# Recognition of FlgF by a helical minibinder

The target is the bacterial flagellar basal-body rod protein FlgF.

Target sequence: MIKGFYSAVSAMVANANRQQVLAHNAANMDTPGFKQVLSSFDEFWKTPVVFPPGNLQNLSAMTYSGMLGLGVENAPEISDFTQGALQLTGNMFDLALEGEGFFRIETEAGERYTRDGRFIRDAEGQLVTVDGNYVLDENGNHITLPNGQILIDQNGQVLSEDNLIAQIGMVIFENPAEELTPDEGNLFEAAAAATGEGSPQVLQGYLEMSNVNPTQLMTQLVEVARTYEAAQKMVQNQDELTGKAISTLGRIG

Starting binder sequence: MSENERRVNRAVGEVARVIFETGIVPEDLLDRLEELAQRYEEEGDEEALREAAEMMEDFLDEAEANQ

Structure prediction before any mutation:
Amino acid sequence: MIKGFYSAVSAMVANANRQQVLAHNAANMDTPGFKQVLSSFDEFWKTPVVFPPGNLQNLSAMTYSGMLGLGVENAPEISDFTQGALQLTGNMFDLALEGEGFFRIETEAGERYTRDGRFIRDAEGQLVTVDGNYVLDENGNHITLPNGQILIDQNGQVLSEDNLIAQIGMVIFENPAEELTPDEGNLFEAAAAATGEGSPQVLQGYLEMSNVNPTQLMTQLVEVARTYEAAQKMVQNQDELTGKAISTLGRIG
Amino acid sequence: MSENERRVNRAVGEVARVIFETGIVPEDLLDRLEELAQRYEEEGDEEALREAAEMMEDFLDEAEANQ
């Protein structure tokens, strides 16, 4: 009997994670360089601290609140790194990568990687992301730009008045889905240094659009909704069993 | 991204939210979406996306009207 509640609770936790992934992907369909997240659910059991039996609303609220309070992770998230469509914007600091590769970004928490090439020149002349994080050169240094027109060639060389100013820092991961984890701000974190080989082509005046796929979103919606329905049926069955147990005890007593 | 792709992507999140808020699982919509997703993936049929978007938008309109 209690195993039925634990199975229903586990299904509800997994489904809440899948809904969050679905909502996250949908919210970022217009975010340049966004790589959609695919949820891989593994069954993840936690021993509940306290459950009152036979009341789904109290059970669900107590279990869900306890899991949120602990900040415990569900199934690992896996990103789909398929290249999104390239769109011409005409902005001097919009960059896209054609092929594999990532821009190197410095944040307060360390080095990060992105396909989001929305860059700006800040008040100090430094090349930064729209969130104010620094774009790194090939040596891991900040890039400082003079005023005026900046040309960025296909190799990522930054030119001002025909003078080479810097080389945009780019890295290639051999297996990005295994090596990168999503972080805040459309960034990715790597546990180890990039080892992939190749030279991505830089396109100035372009942005890579989100790779959110309507087919996959529809499939994810169907999966989330059907899993929700199955969990509802499990809870209804547990309520019926609990009601029968209470009725039987009342007849005996 | 086409207009129908944007409509689908925008509607998917809203449909999921409504299902979780109301507890109403629209089985006919889900069955059809599964078919339309397969048709679009196999054939590239933009009409499948248009139909999917319309059905999801109709569901959302009905849910709003019943609040």

Every structure and effect on binding described here comes from computation, not from experiment.

## The first helix and the surface around FlgF L221

Round 1 makes V12Y and A52S in the starting binder, the first parent, and is predicted to impair binding severely. Binder V12, on helix 1, sits among FlgF L22, L217, M218 and L221, while A52, on helix 3, only grazes target M218. The variant cannot be placed reliably on the target. Tyrosine may be too large for the valine's hydrophobic niche, though its effect is not isolated.

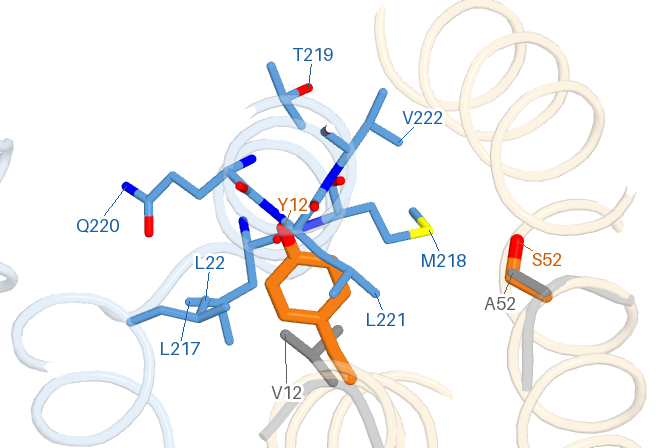
V12Y and A52S overlaid on the parent's pose near FlgF L22, L217, M218 and L221, with old side chains gray, new ones orange and target residues blue. The close-ups each come from a single predicted structure, whose polar contacts are dashed; the discussion ignores those that don't recur across predictions.

Round 2 combines R6Y, R10M and V12W, all on helix 1, and is expected to hurt greatly. In the parent, R6 forms a salt bridge with FlgF D30, and R10 brushes FlgF M29. No dependable model of the new complex emerges. Losing the charge pair and crowding position 12 with a large ring are both plausible causes.

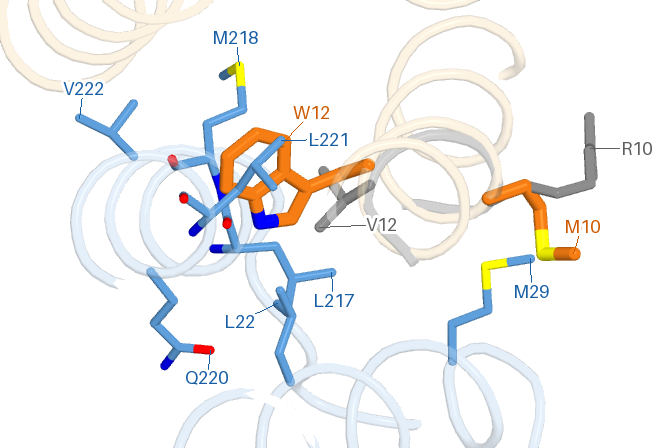
V12W and R10M overlaid on the parent's pose near FlgF L22, M29, L217 and L221.

In round 3, R6E and L33Y are predicted to impair binding sharply. Binder L33, on helix 2, makes only light contact with FlgF M218, L221 and V222. The variant's placement is uncertain, but glutamate at binder position 6 would presumably repel target D30, and tyrosine may not fit where the leucine does.

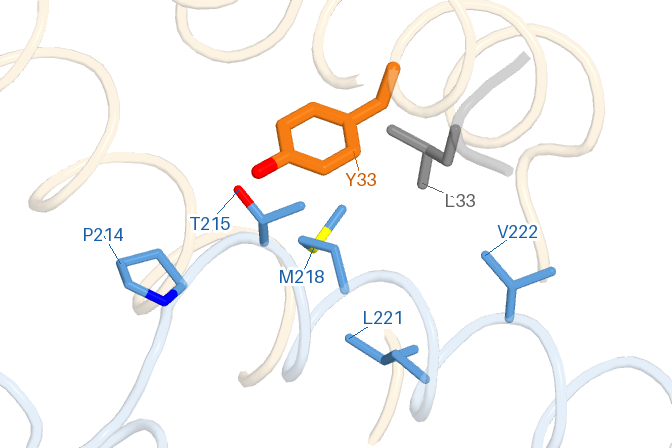
L33Y beside FlgF M218, L221 and V222.

Round 4 introduces A16M and F20Y on helix 1, leaving predicted binding essentially unchanged. The methionine reaches FlgF L22, L221 and V224, where alanine makes little contact. The tyrosine keeps the phenylalanine's contacts with target Q19 and Y228, gives up V224 and adds a hydrogen bond to N15. Binder E27 also gains a salt bridge with FlgF K233. These additions bring no evident net benefit, and the parent is retained.

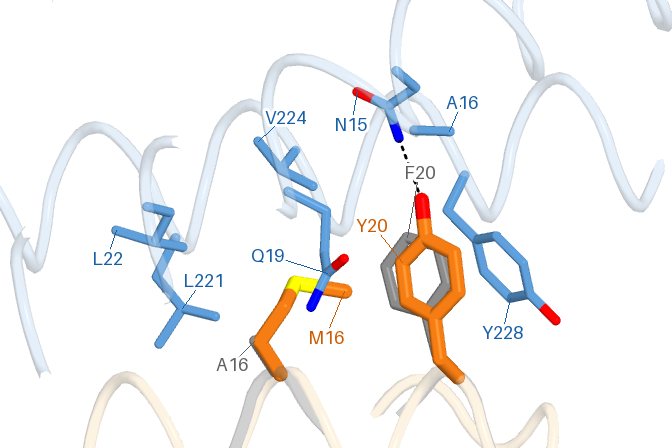
F20Y and A16M with FlgF N15, Q19, L22, L221, V224 and Y228.

## The connecting loop and the second helix

Round 5 pairs G23F in the loop with L30F on helix 2, and the pair is expected to hurt badly. Binder F23 preserves the backbone hydrogen bond to FlgF Q232 and leans against Y228. Binder F30 adds target L221 to the leucine's partners, V222 and A225, while binder V25 and E34 gain contacts too. The richer packing does not explain the loss. Strain from replacing a flexible loop glycine, or from accommodating the rings, is one possibility.

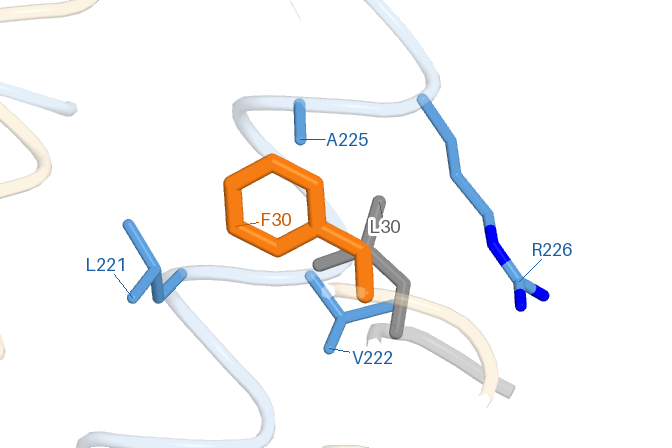
L30F against FlgF L221, V222, A225 and R226.

With V8L, G23W and E41H, round 6 is predicted to impair binding severely. In the parent, V8 on helix 1 lies against FlgF P214 and M218, and E41 on helix 2 against FlgF T215. The variant has no trustworthy binding arrangement. It shares a bulky replacement of G23 with the previous round, but either of the other substitutions could contribute.

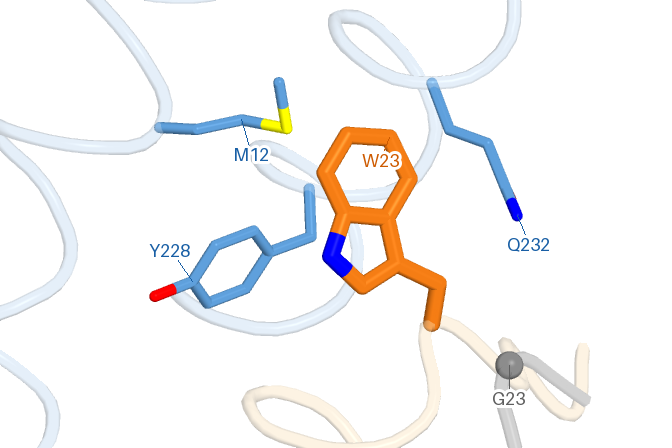
G23W near FlgF M12, Y228 and Q232.

Round 7 places E34W, Y40T and E41S on helix 2 and is expected neither to help nor to hurt. Binder position 34 trades a salt bridge with FlgF R226 for packing against T219 and V222. Binder T40 hydrogen-bonds to target T215 and meets M218, engaging more closely than the tyrosine, while binder S41 largely withdraws from T215. Gains and losses may cancel, and none of these substitutions is kept.

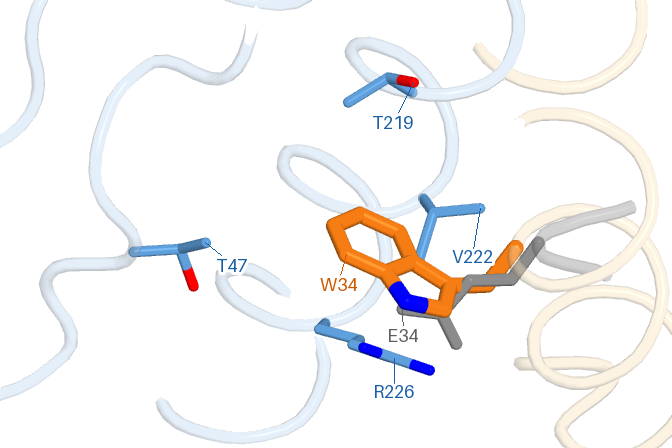
E34W with FlgF T219, V222 and R226.

## Where the helices meet FlgF L217 and M218

Round 8 brings together V12A, L33I and E41A, which are predicted to improve binding. Binder A12 retains FlgF L217 and L221 but relinquishes L22 and M218. Binder I33 settles against target M218 and V222, which the leucine only skims, and binder E34 also gains contact with V222. Alanine at position 41 loses most of the contact with FlgF T215.

Isoleucine branches closer to the backbone than leucine, and that shape, together with a smaller residue 12, may let the two helices seat more snugly. No single substitution can take the credit. All three pass into the new parent.

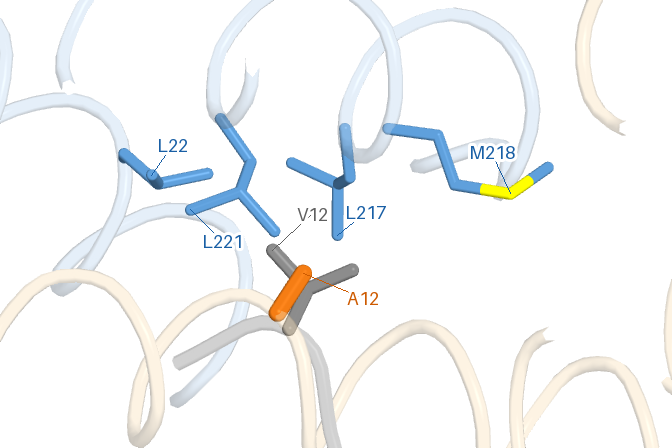
V12A among FlgF L22, L217, M218 and L221.

In round 9, N9K and F20A on helix 1 are expected to hurt. The lysine keeps the asparagine's contacts with FlgF M29 and L217, exchanges P214 for N213 and hydrogen-bonds to the V212 backbone. The parent's F20 spans target N15, A16, Q19, V224 and Y228, whereas alanine scarcely reaches Q19 and Y228. Removing that broad aromatic cover probably outweighs anything the lysine adds.

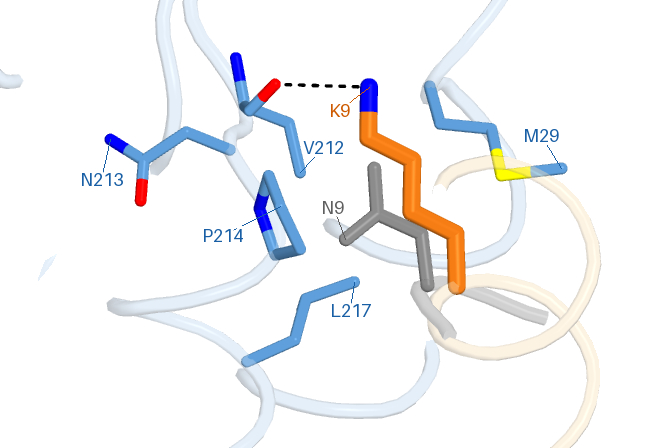
N9K with FlgF M29, V212, N213, P214 and L217.

Round 10 makes R6K, A41I and L49A and is predicted to impair binding greatly. The parent's R6 pairs with FlgF D30, its A41 lies at the fringe of FlgF T215, and its L49, on helix 3, rests on FlgF P214. The new contacts cannot be assigned with confidence. Lysine conserves charge but lacks arginine's reach and forked hydrogen-bonding group, and alanine may leave a gap over the proline. The added bulk at position 41 could also matter.

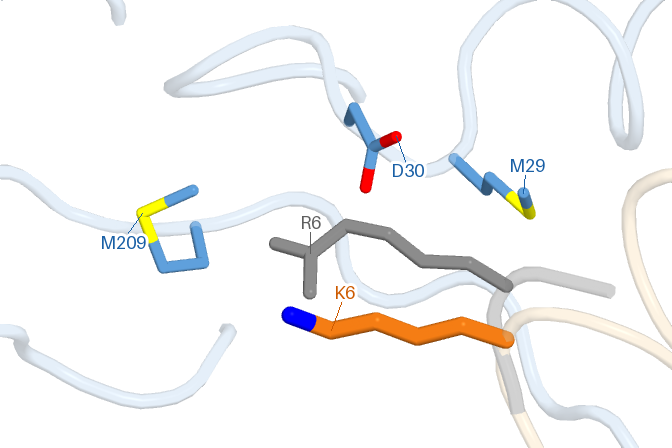
R6K near FlgF M29, D30 and M209.

Round 11 puts E27S and A37R on helix 2, a combination expected to help. Binder E27 holds a negative charge close to FlgF E229, and serine replaces that encounter with a hydrogen bond. Binder A37 contacts only target M218, while arginine stretches across T215, M218 and T219. Binder I19 also comes against FlgF A225.

Relief of repulsion and wider packing are both reasonable explanations. The arginine forms no salt bridge with the target, so its length may matter more than its charge. Both substitutions join those of round 8 in the parent.

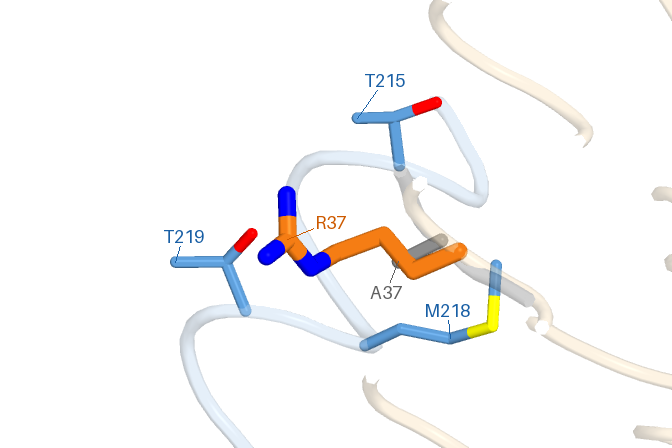
A37R alongside FlgF T215, M218 and T219.

## The hydrophobic face and its polar border

In round 12, A12S, R17V and Y40K are predicted to impair binding severely. Binder S12 meets FlgF L217 and L221 just as alanine does. Binder positions 17 and 40 remain marginal, near target Q19 and T215 respectively. Elsewhere, binder I19 loses FlgF A225 and binder F20 loses FlgF Y228. A hydroxyl between leucines may be costly to bury, and valine, a poorer helix former than arginine, may disturb helix 1.

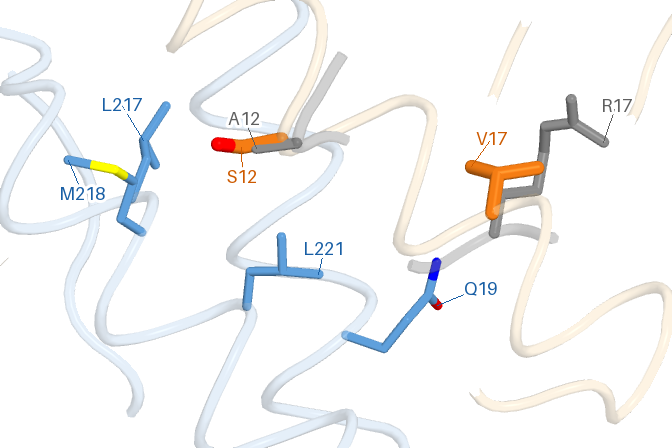
A12S and R17V with FlgF Q19, L217, M218 and L221.

Round 13 combines N9L, V25L and L49F and is expected to hurt greatly. Each new side chain keeps its predecessor's partners, including FlgF Y228 and E229 for loop position 25. Binder L9 adds target V212, and binder F49 adds target M218. However, binder M1, V8 and A12 lose their contacts with FlgF M29, P214 and L221, respectively. The local gains may come at the price of shifting helix 1.

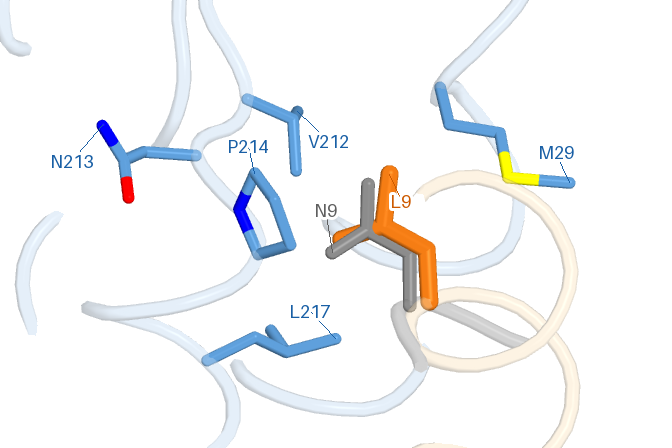
N9L beside FlgF M29, V212, P214 and L217.

E5W and A16Q, the helix 1 substitutions of round 14, are predicted to impair binding sharply. In the parent, E5 lies against FlgF P214, and binder A16 against FlgF L22. The variant yields no reliable complex. Methionine at position 16 is tolerated in round 4, albeit in an earlier parent, so length alone is an unconvincing explanation. Glutamine's polarity in a largely hydrophobic setting, or tryptophan's bulk at the proline, may be responsible.

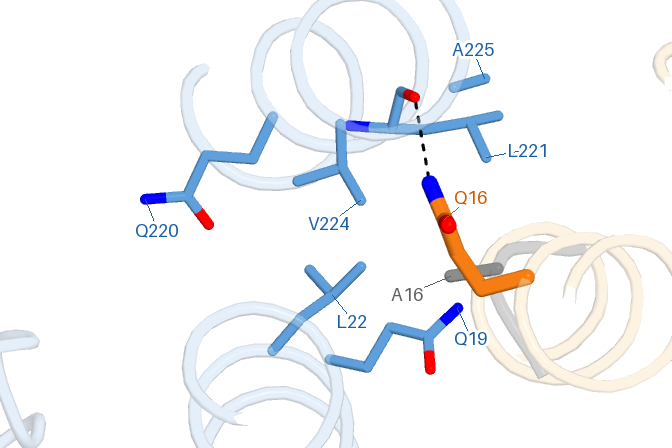
A16Q near FlgF Q19, L22, L221 and V224.

Round 15 makes G23L in the loop and D31E on helix 2, and is expected to hurt. The loop's backbone hydrogen bond to FlgF Q232 survives, but glutamate fails to reproduce the aspartate's salt bridge with FlgF R226, despite its identical charge. Binder I19 also loses target A225, and binder F20 loses target N15 and V224. A poorer charge geometry and a disturbance at the end of helix 1 could each contribute. The parent stands.

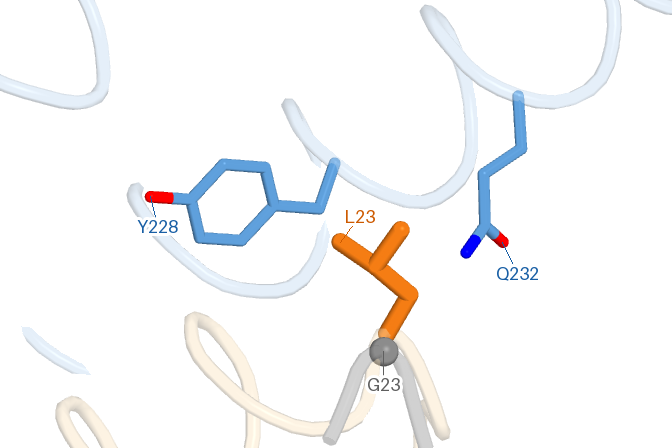
G23L with FlgF Y228 and Q232.

## The interface as a whole

The best design is the one from round 11, carrying V12A, E27S, L33I, A37R and E41A. It is predicted to bind far better than the starting binder, and its interface is modelled with confidence.

Final binder sequence: MSENERRVNRAAGEVARVIFETGIVPSDLLDRIEELRQRYAEEGDEEALREAAEMMEDFLDEAEANQ

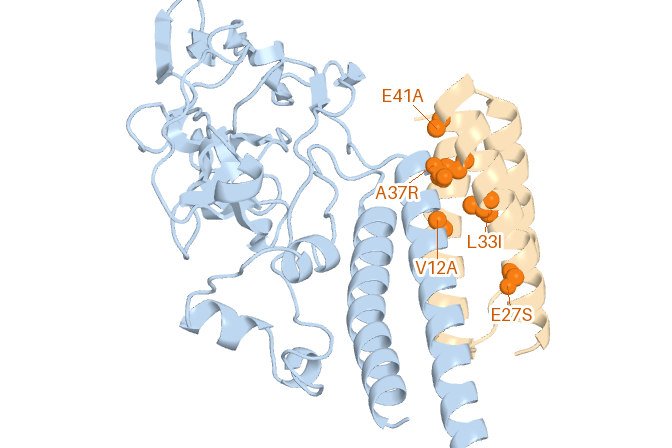
The final complex, with FlgF pale blue, the binder pale orange and side chains that differ from the start shown as orange spheres.

The predictions favor compact, nonpolar side chains against the hydrophobic strip of FlgF formed by P214, L217, M218, L221, V222 and A225. Binder V8, A12, V15, I19, L30, I33 and L49 supply this surface, flanked by E5 and N9. They also favor an aromatic ring at binder position 20, reaching target Q19 and Y228, and glycine at position 23 in the loop.

Around that core, the favored design pairs binder R6 with FlgF D30, and binder D31 and E34 with FlgF R226. It offers FlgF E229 a small, neutral hydrogen-bond donor at position 27, and lays a long side chain from position 37 across FlgF T215, M218 and T219.

The predictions argue against aromatic or polar residues at binder position 12, bulk at 23, removal of the ring at 20, and even charge-conserving replacements of R6 or D31. Each of these preferences is inferred from substitutions made in combination. Extra contacts alone are a poor guide on this surface, particularly when they come with the loss of packing along helix 1.